# Mutating a minibinder against a bacterial histone deacetylase domain-containing protein

The target was a histone deacetylase domain-containing protein from bacteria.

Target sequence: MRCVDPLSLWGKVAILDIDYHHGNGTQEIFFQRRDVLTVSVHGHPHFAYPYFSGFADEKGQGEGLGFNINFPLPEIIVPQDYTLALGRALRNIVLFKPVFLVISLGLDTAKGDPTGSWPLKAKDFGDVGRMIGSLRLPTLVVQEGGYNTRNLGLNARHFFDGLHRTYYQTLK

Starting minibinder: QKPPFILIGYAPEEDDEEESPEEKKERKKKAKEVLEKVTKELKEKGYDIKGEFVEAKDMEEAIKKGKKIYKESQ

All structures and outcomes here were computed, and no affinity was measured.

1. The A11→F + Y70→W variant was predicted to bind far more weakly than the starting design. A11, in a binder loop, had grazed target G145, while Y70, in helix 2, had rested against target F100 and P138. The variant could not be placed on the target reliably. Either larger ring may have lacked room, but the two were not tested separately.

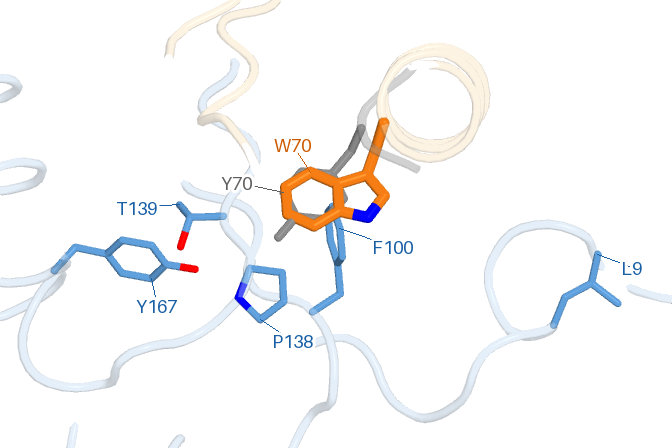
Y70→W near target F100, P138 and Y167, with the old side chain gray, the new one orange and target residues blue. These views use one predicted model apiece and draw its polar contacts as dashes; the discussion ignores those that don't recur across predictions.

2. The predicted effect of I49→L + D58→S on binding was negative. These binder loop residues had touched target F160 and I29, respectively, and neither replacement kept a steady contact. The binder also shifted: its strand 1 lost the backbone bond from I6 to target V141 and gained one from G9 to target Q143. The two loop contacts may have helped hold it in position.

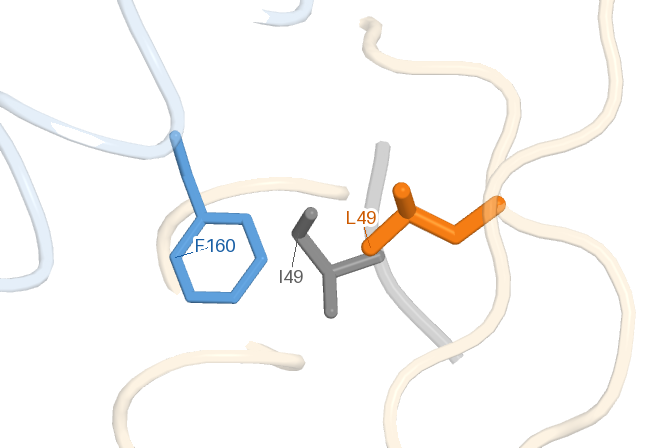
I49→L beside target F160.

3. In silico, D48→P raised affinity for the target. The binder's loop aspartate had made no lasting contact, whereas proline lay against target H164, and binder V38 additionally reached target A156. Proline offers a nonpolar ring and restricts the backbone, so it may have both added contact and steadied the loop. This variant became the working design.

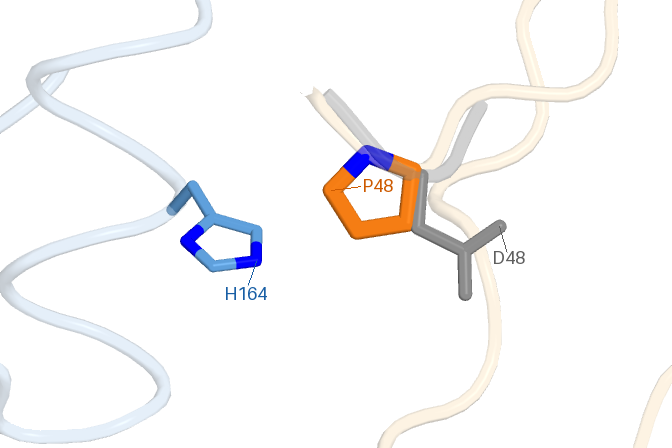
D48→P beside target H164.

4. For R27→K + V38→W, the computed call was no difference, so the working design stood. Both positions lie in the binder's helix 1. Lysine, like arginine, only brushed target G146. Tryptophan kept valine's contacts with target L152 and A156 and extended to L105, L107, Q143 and F160. There was evidently room for a large ring in the model, yet the wider contact brought the pair no net gain.

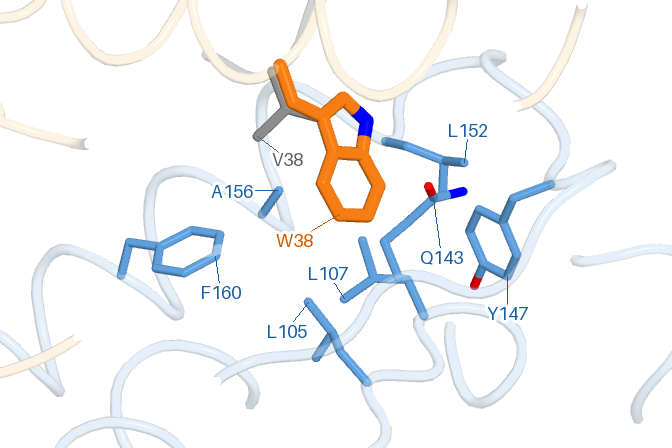
V38→W among target L105, L107, Q143, L152, A156 and F160.

5. For predicted binding, P12→L + G66→P was severely detrimental. Binder P12, in a loop, had skimmed target E144 and G145, and G66, in helix 2, had lightly touched target L140. No dependable complex emerged. Proline lacks the amide hydrogen that a helix needs, so it may have distorted helix 2, although losing the loop's rigid proline could also have mattered.

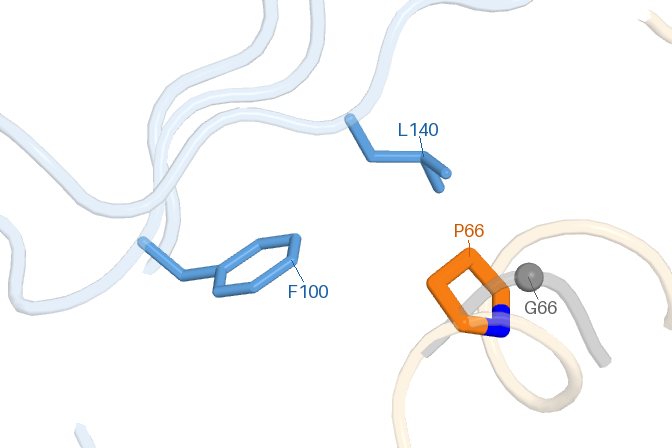
G66→P near target F100 and L140, with the variant laid onto the earlier design's pose.

6. The Y10→F variant's modelled binding was weaker than the working design's. In the binder's strand 1, phenylalanine preserved the ring contacts with target V142 and E144 and the backbone bonds to Q143 and G145. It lost tyrosine's hydrogen bond to E144. Because the two side chains differ only by a hydroxyl, that bond to the acidic residue is the likeliest explanation.

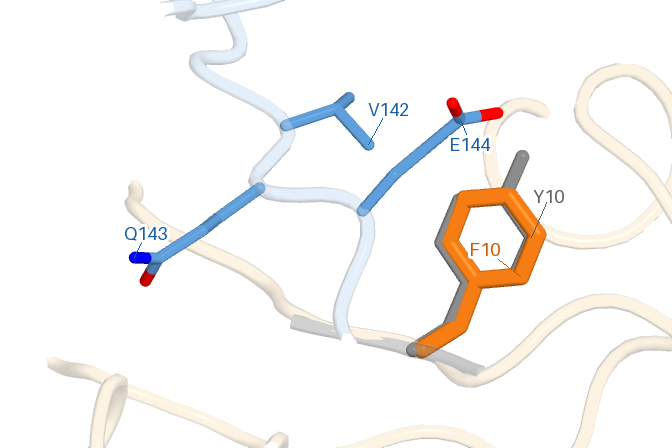
Y10→F beside target V142, Q143 and E144.

7. The computed effect of I8→W + K64→N was strongly negative. Binder I8, in strand 1, had nestled against target L140 and V142 while its backbone paired with V141 and Q143. Tryptophan instead met V141 and F160, and that pairing disappeared, as did binder I6's bond to target V141. In helix 2, position 64 lost only a faint touch on target D5. The bulky ring probably disrupted the strand, though it was not tested alone.

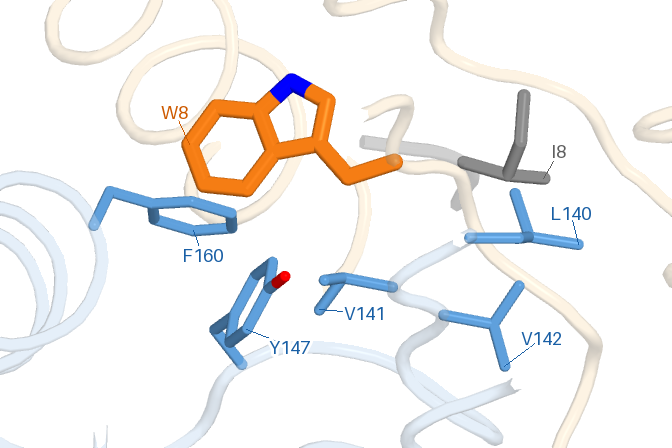
I8→W near target L140, V141, V142 and F160.

8. In silico, I6→L + I8→M lowered affinity sharply. Both strand 1 residues of the binder retained their backbone bonds and their contacts around target L140 and V142, and L6 even added a backbone bond to target T139. The contacts therefore did not explain the result. One possibility is that both mutations removed β-branching, the fork next to the backbone that favors an extended strand.

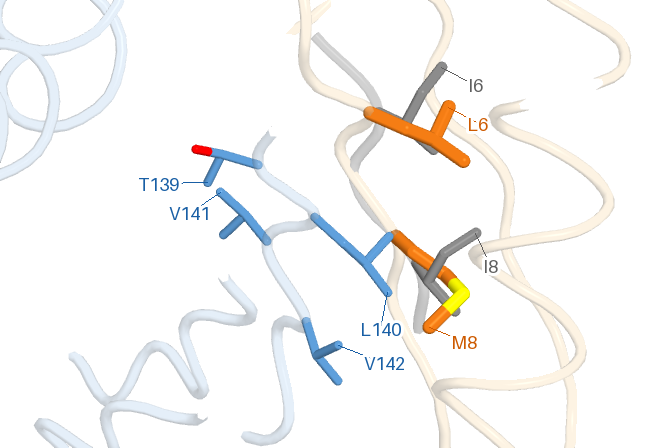
I6→L + I8→M along target T139, L140, V141 and V142.

9. G66→N drew a computed call of much worse. The binder's glycine had only just reached target L140, and with asparagine there was no trustworthy placement of the complex. This single mutation suggested that helix 2 has little room for a side chain here, which would also fit the earlier proline variant. A residue can matter even when it contributes almost no contact.

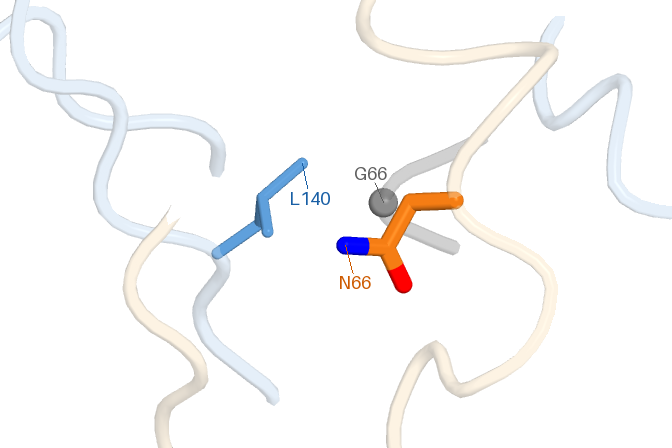
G66→N near target L140.

10. I8→Y + V34→A was highly detrimental to predicted binding. Tyrosine gave up the binder strand's pairing with target V141 and Q143, instead touching F160 and hydrogen-bonding to H164, and the binder shifted. In helix 1, alanine kept valine's contact with target L152 but lost Q143 and T149. The trimming may have contributed, but the broken pairing echoed the earlier variant with an aromatic ring at position 8.

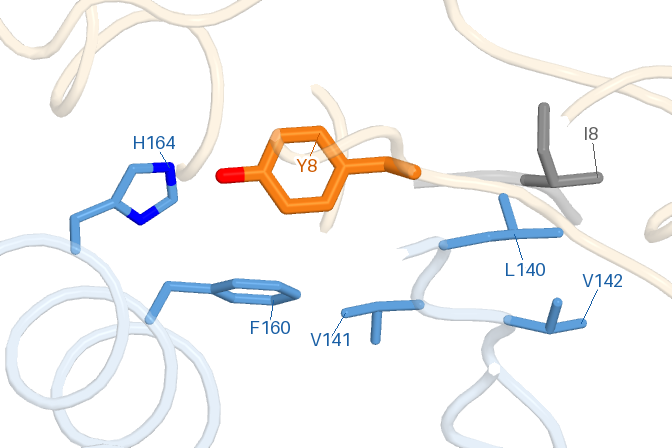
I8→Y near target L140, V141, V142, F160 and H164.

11. The I8→V + L42→V variant was predicted to bind more strongly than the working design. Binder V8 kept the backbone bonds to target V141 and Q143, though without isoleucine's steady side-chain contacts. In helix 1, V42 added target A156 to leucine's partners, R157 and F160. Binder E41 gained a hydrogen bond to the backbone of target G153, while binder Y47 lost one to target D161. Smaller side chains may have let helix 1 settle closer, but neither mutation could be credited alone. Both joined D48→P in the working design.

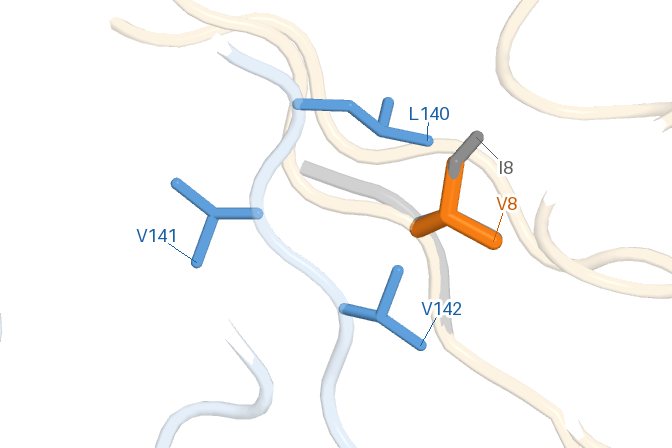
I8→V beside target L140, V141 and V142.

12. The modelled effect of P4→K + K67→M was strongly negative. Binder P4, in the N-terminal loop, had lacked a steady partner, whereas lysine reached target Y167. In helix 2, methionine kept the contact with target F100 and added target L7 and W10. However, binder K2 and P3 lost a contact and a backbone hydrogen bond, respectively, with target Y168. Removing the proline may have rearranged the N-terminus at a cost exceeding those gains.

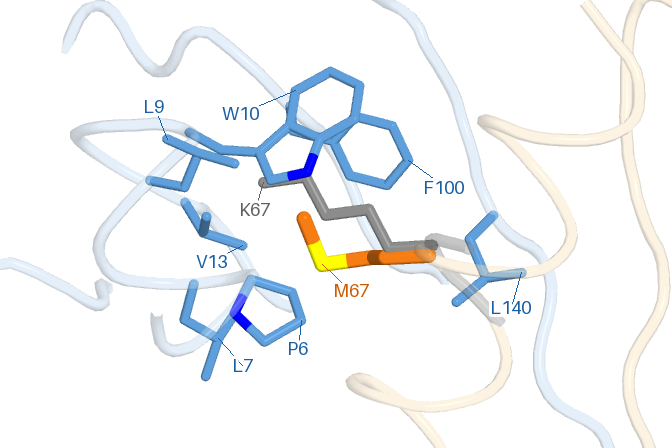
K67→M near target L7, W10 and F100.

13. In silico, F5→T + I6→A reduced affinity. Binder F5, just before strand 1, had spread across target F160, L163, H164, Y167 and Y168, whereas threonine offered only a hydrogen bond to H164. Alanine bonded to the backbone of target T139 and V141 but lost isoleucine's contact with L140. Binder K2 and P3 again lost interactions with target Y168. The new polar bonds apparently could not replace the nonpolar contact.

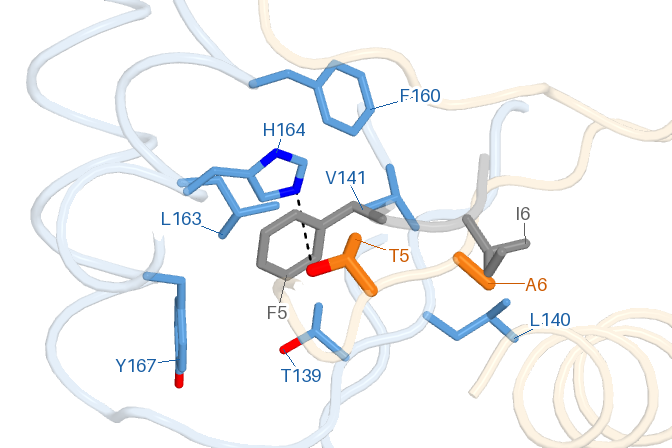
F5→T + I6→A near target L140, V141, F160, L163, H164 and Y167.

14. For P4→K + I6→A, the predicted call was worse. Binder K4 touched target Y167 and made backbone hydrogen bonds with T139 and Y168, while A6 again lacked the L140 contact. The K2 contact and P3 bond with target Y168 vanished, as did binder E41's bond to target G153. Each mutation had now appeared in two weaker variants, which cast suspicion on both without isolating either.

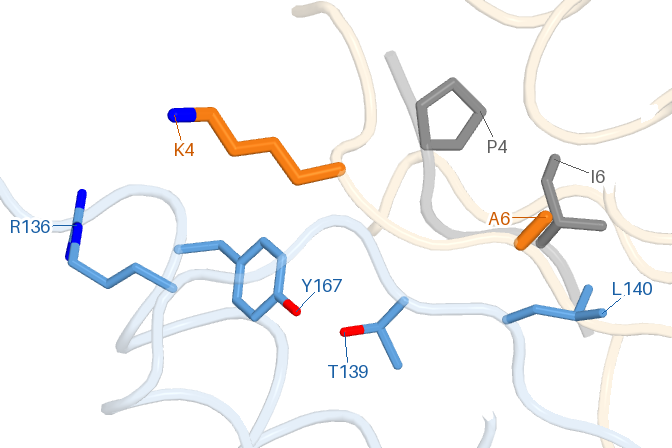
P4→K + I6→A near target T139, L140 and Y167, with the old binder laid onto the new pose.

15. On its own, R27→K was neutral for predicted binding and was not carried forward. Neither side chain at this position in the binder's helix 1 held a steady target contact, and both are positively charged. That also suggested, albeit on a different background, that lysine had not masked a benefit from V38→W earlier.

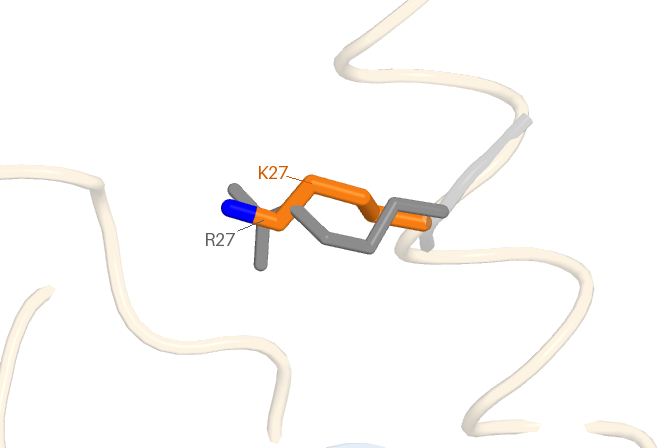
R27→K, with no target residue close enough to be drawn.

16. The Y47→L variant's computed binding was on par with that of the working design, which was retained. In this binder loop, tyrosine had leaned on target H164. Leucine instead met target R157, F160 and D161, while binder P48 took up contact with H164. The exchange seems to have balanced out, so an aromatic ring did not appear essential here.

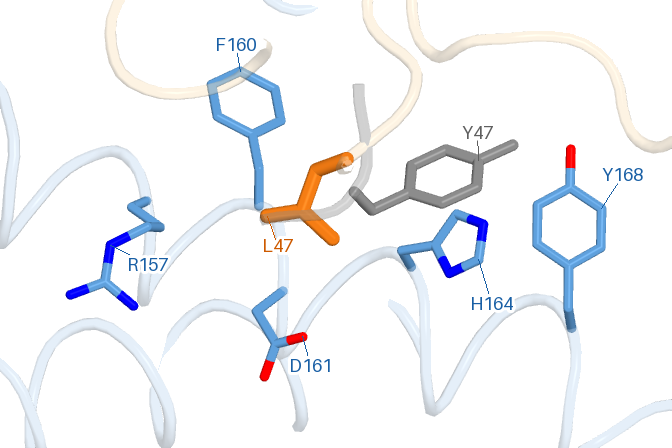
Y47→L among target R157, F160, D161 and H164.

17. The predicted effect of P3→W was strongly negative. In the binder's N-terminal loop, proline had sat against target Y168 and made a backbone hydrogen bond with it. Tryptophan scarcely reached that residue, and binder F5 lost it too. Binder E41 gained a salt bridge to target R157 but lost its bond to G153. The compact, rigid proline probably positioned the loop in a way the larger ring could not.

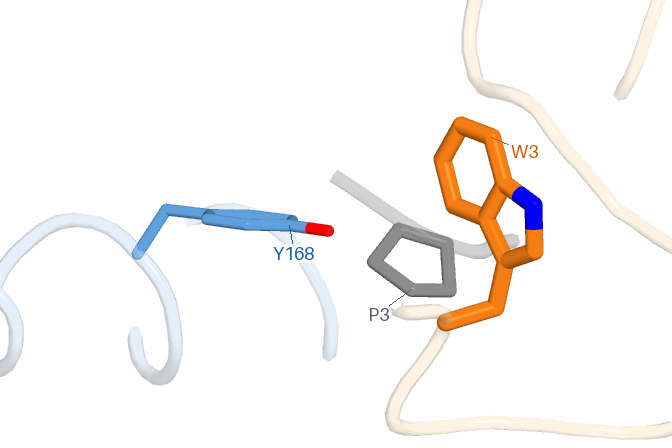
P3→W beside target Y168.

The best design overall came from variant 11 and carried I8→V + L42→V + D48→P. It was predicted to bind far better than the starting design, with a confidently modelled interface.

Final sequence: QKPPFILVGYAPEEDDEEESPEEKKERKKKAKEVLEKVTKEVKEKGYPIKGEFVEAKDMEEAIKKGKKIYKESQ

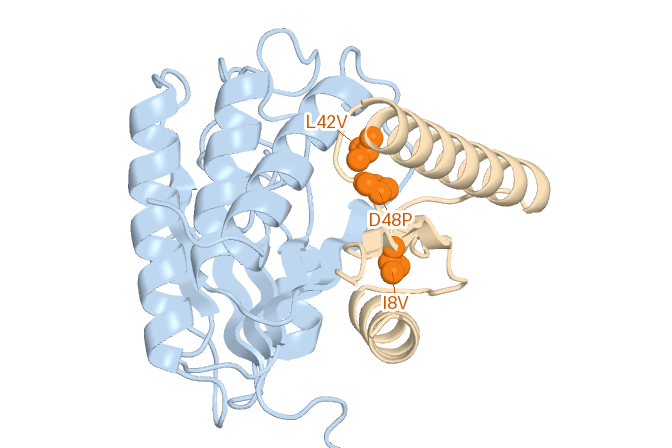
The whole final complex, with the target pale blue, the binder pale orange and side chains that differ from the start as orange spheres.

Above all, the predictions favor a binder strand whose positions 6, 8 and 10 pair with the target backbone at V141, Q143 and G145. They favor isoleucine at 6 against target L140, a compact β-branched residue at 8, and tyrosine at 10 for its hydrogen bond to target E144. Variants with aromatic rings at 8, or with leucine and methionine at 6 and 8, fared poorly.

Along the target helix running from G153 to Y168, the predictions favor mostly nonpolar binder residues: proline at 3 against Y168, phenylalanine at 5 across F160 to Y168, valine at 42 (tested only together with V8), proline at 48 and isoleucine at 49. Proline at 4 also seems worth keeping. Positions 27, 38 and 47 tolerated the replacements tried.

The binder's helix 2 completed the modelled interface, with M59, I63, K67 and Y70 against target residues including V142, I15, V102 and F100, and a salt bridge from binder E60 to target R33, though none of these was tested alone. The predictions favor keeping glycine at 66. They argue against adding bulk or extra contacts at the expense of the strand pairing or the hold on target Y168.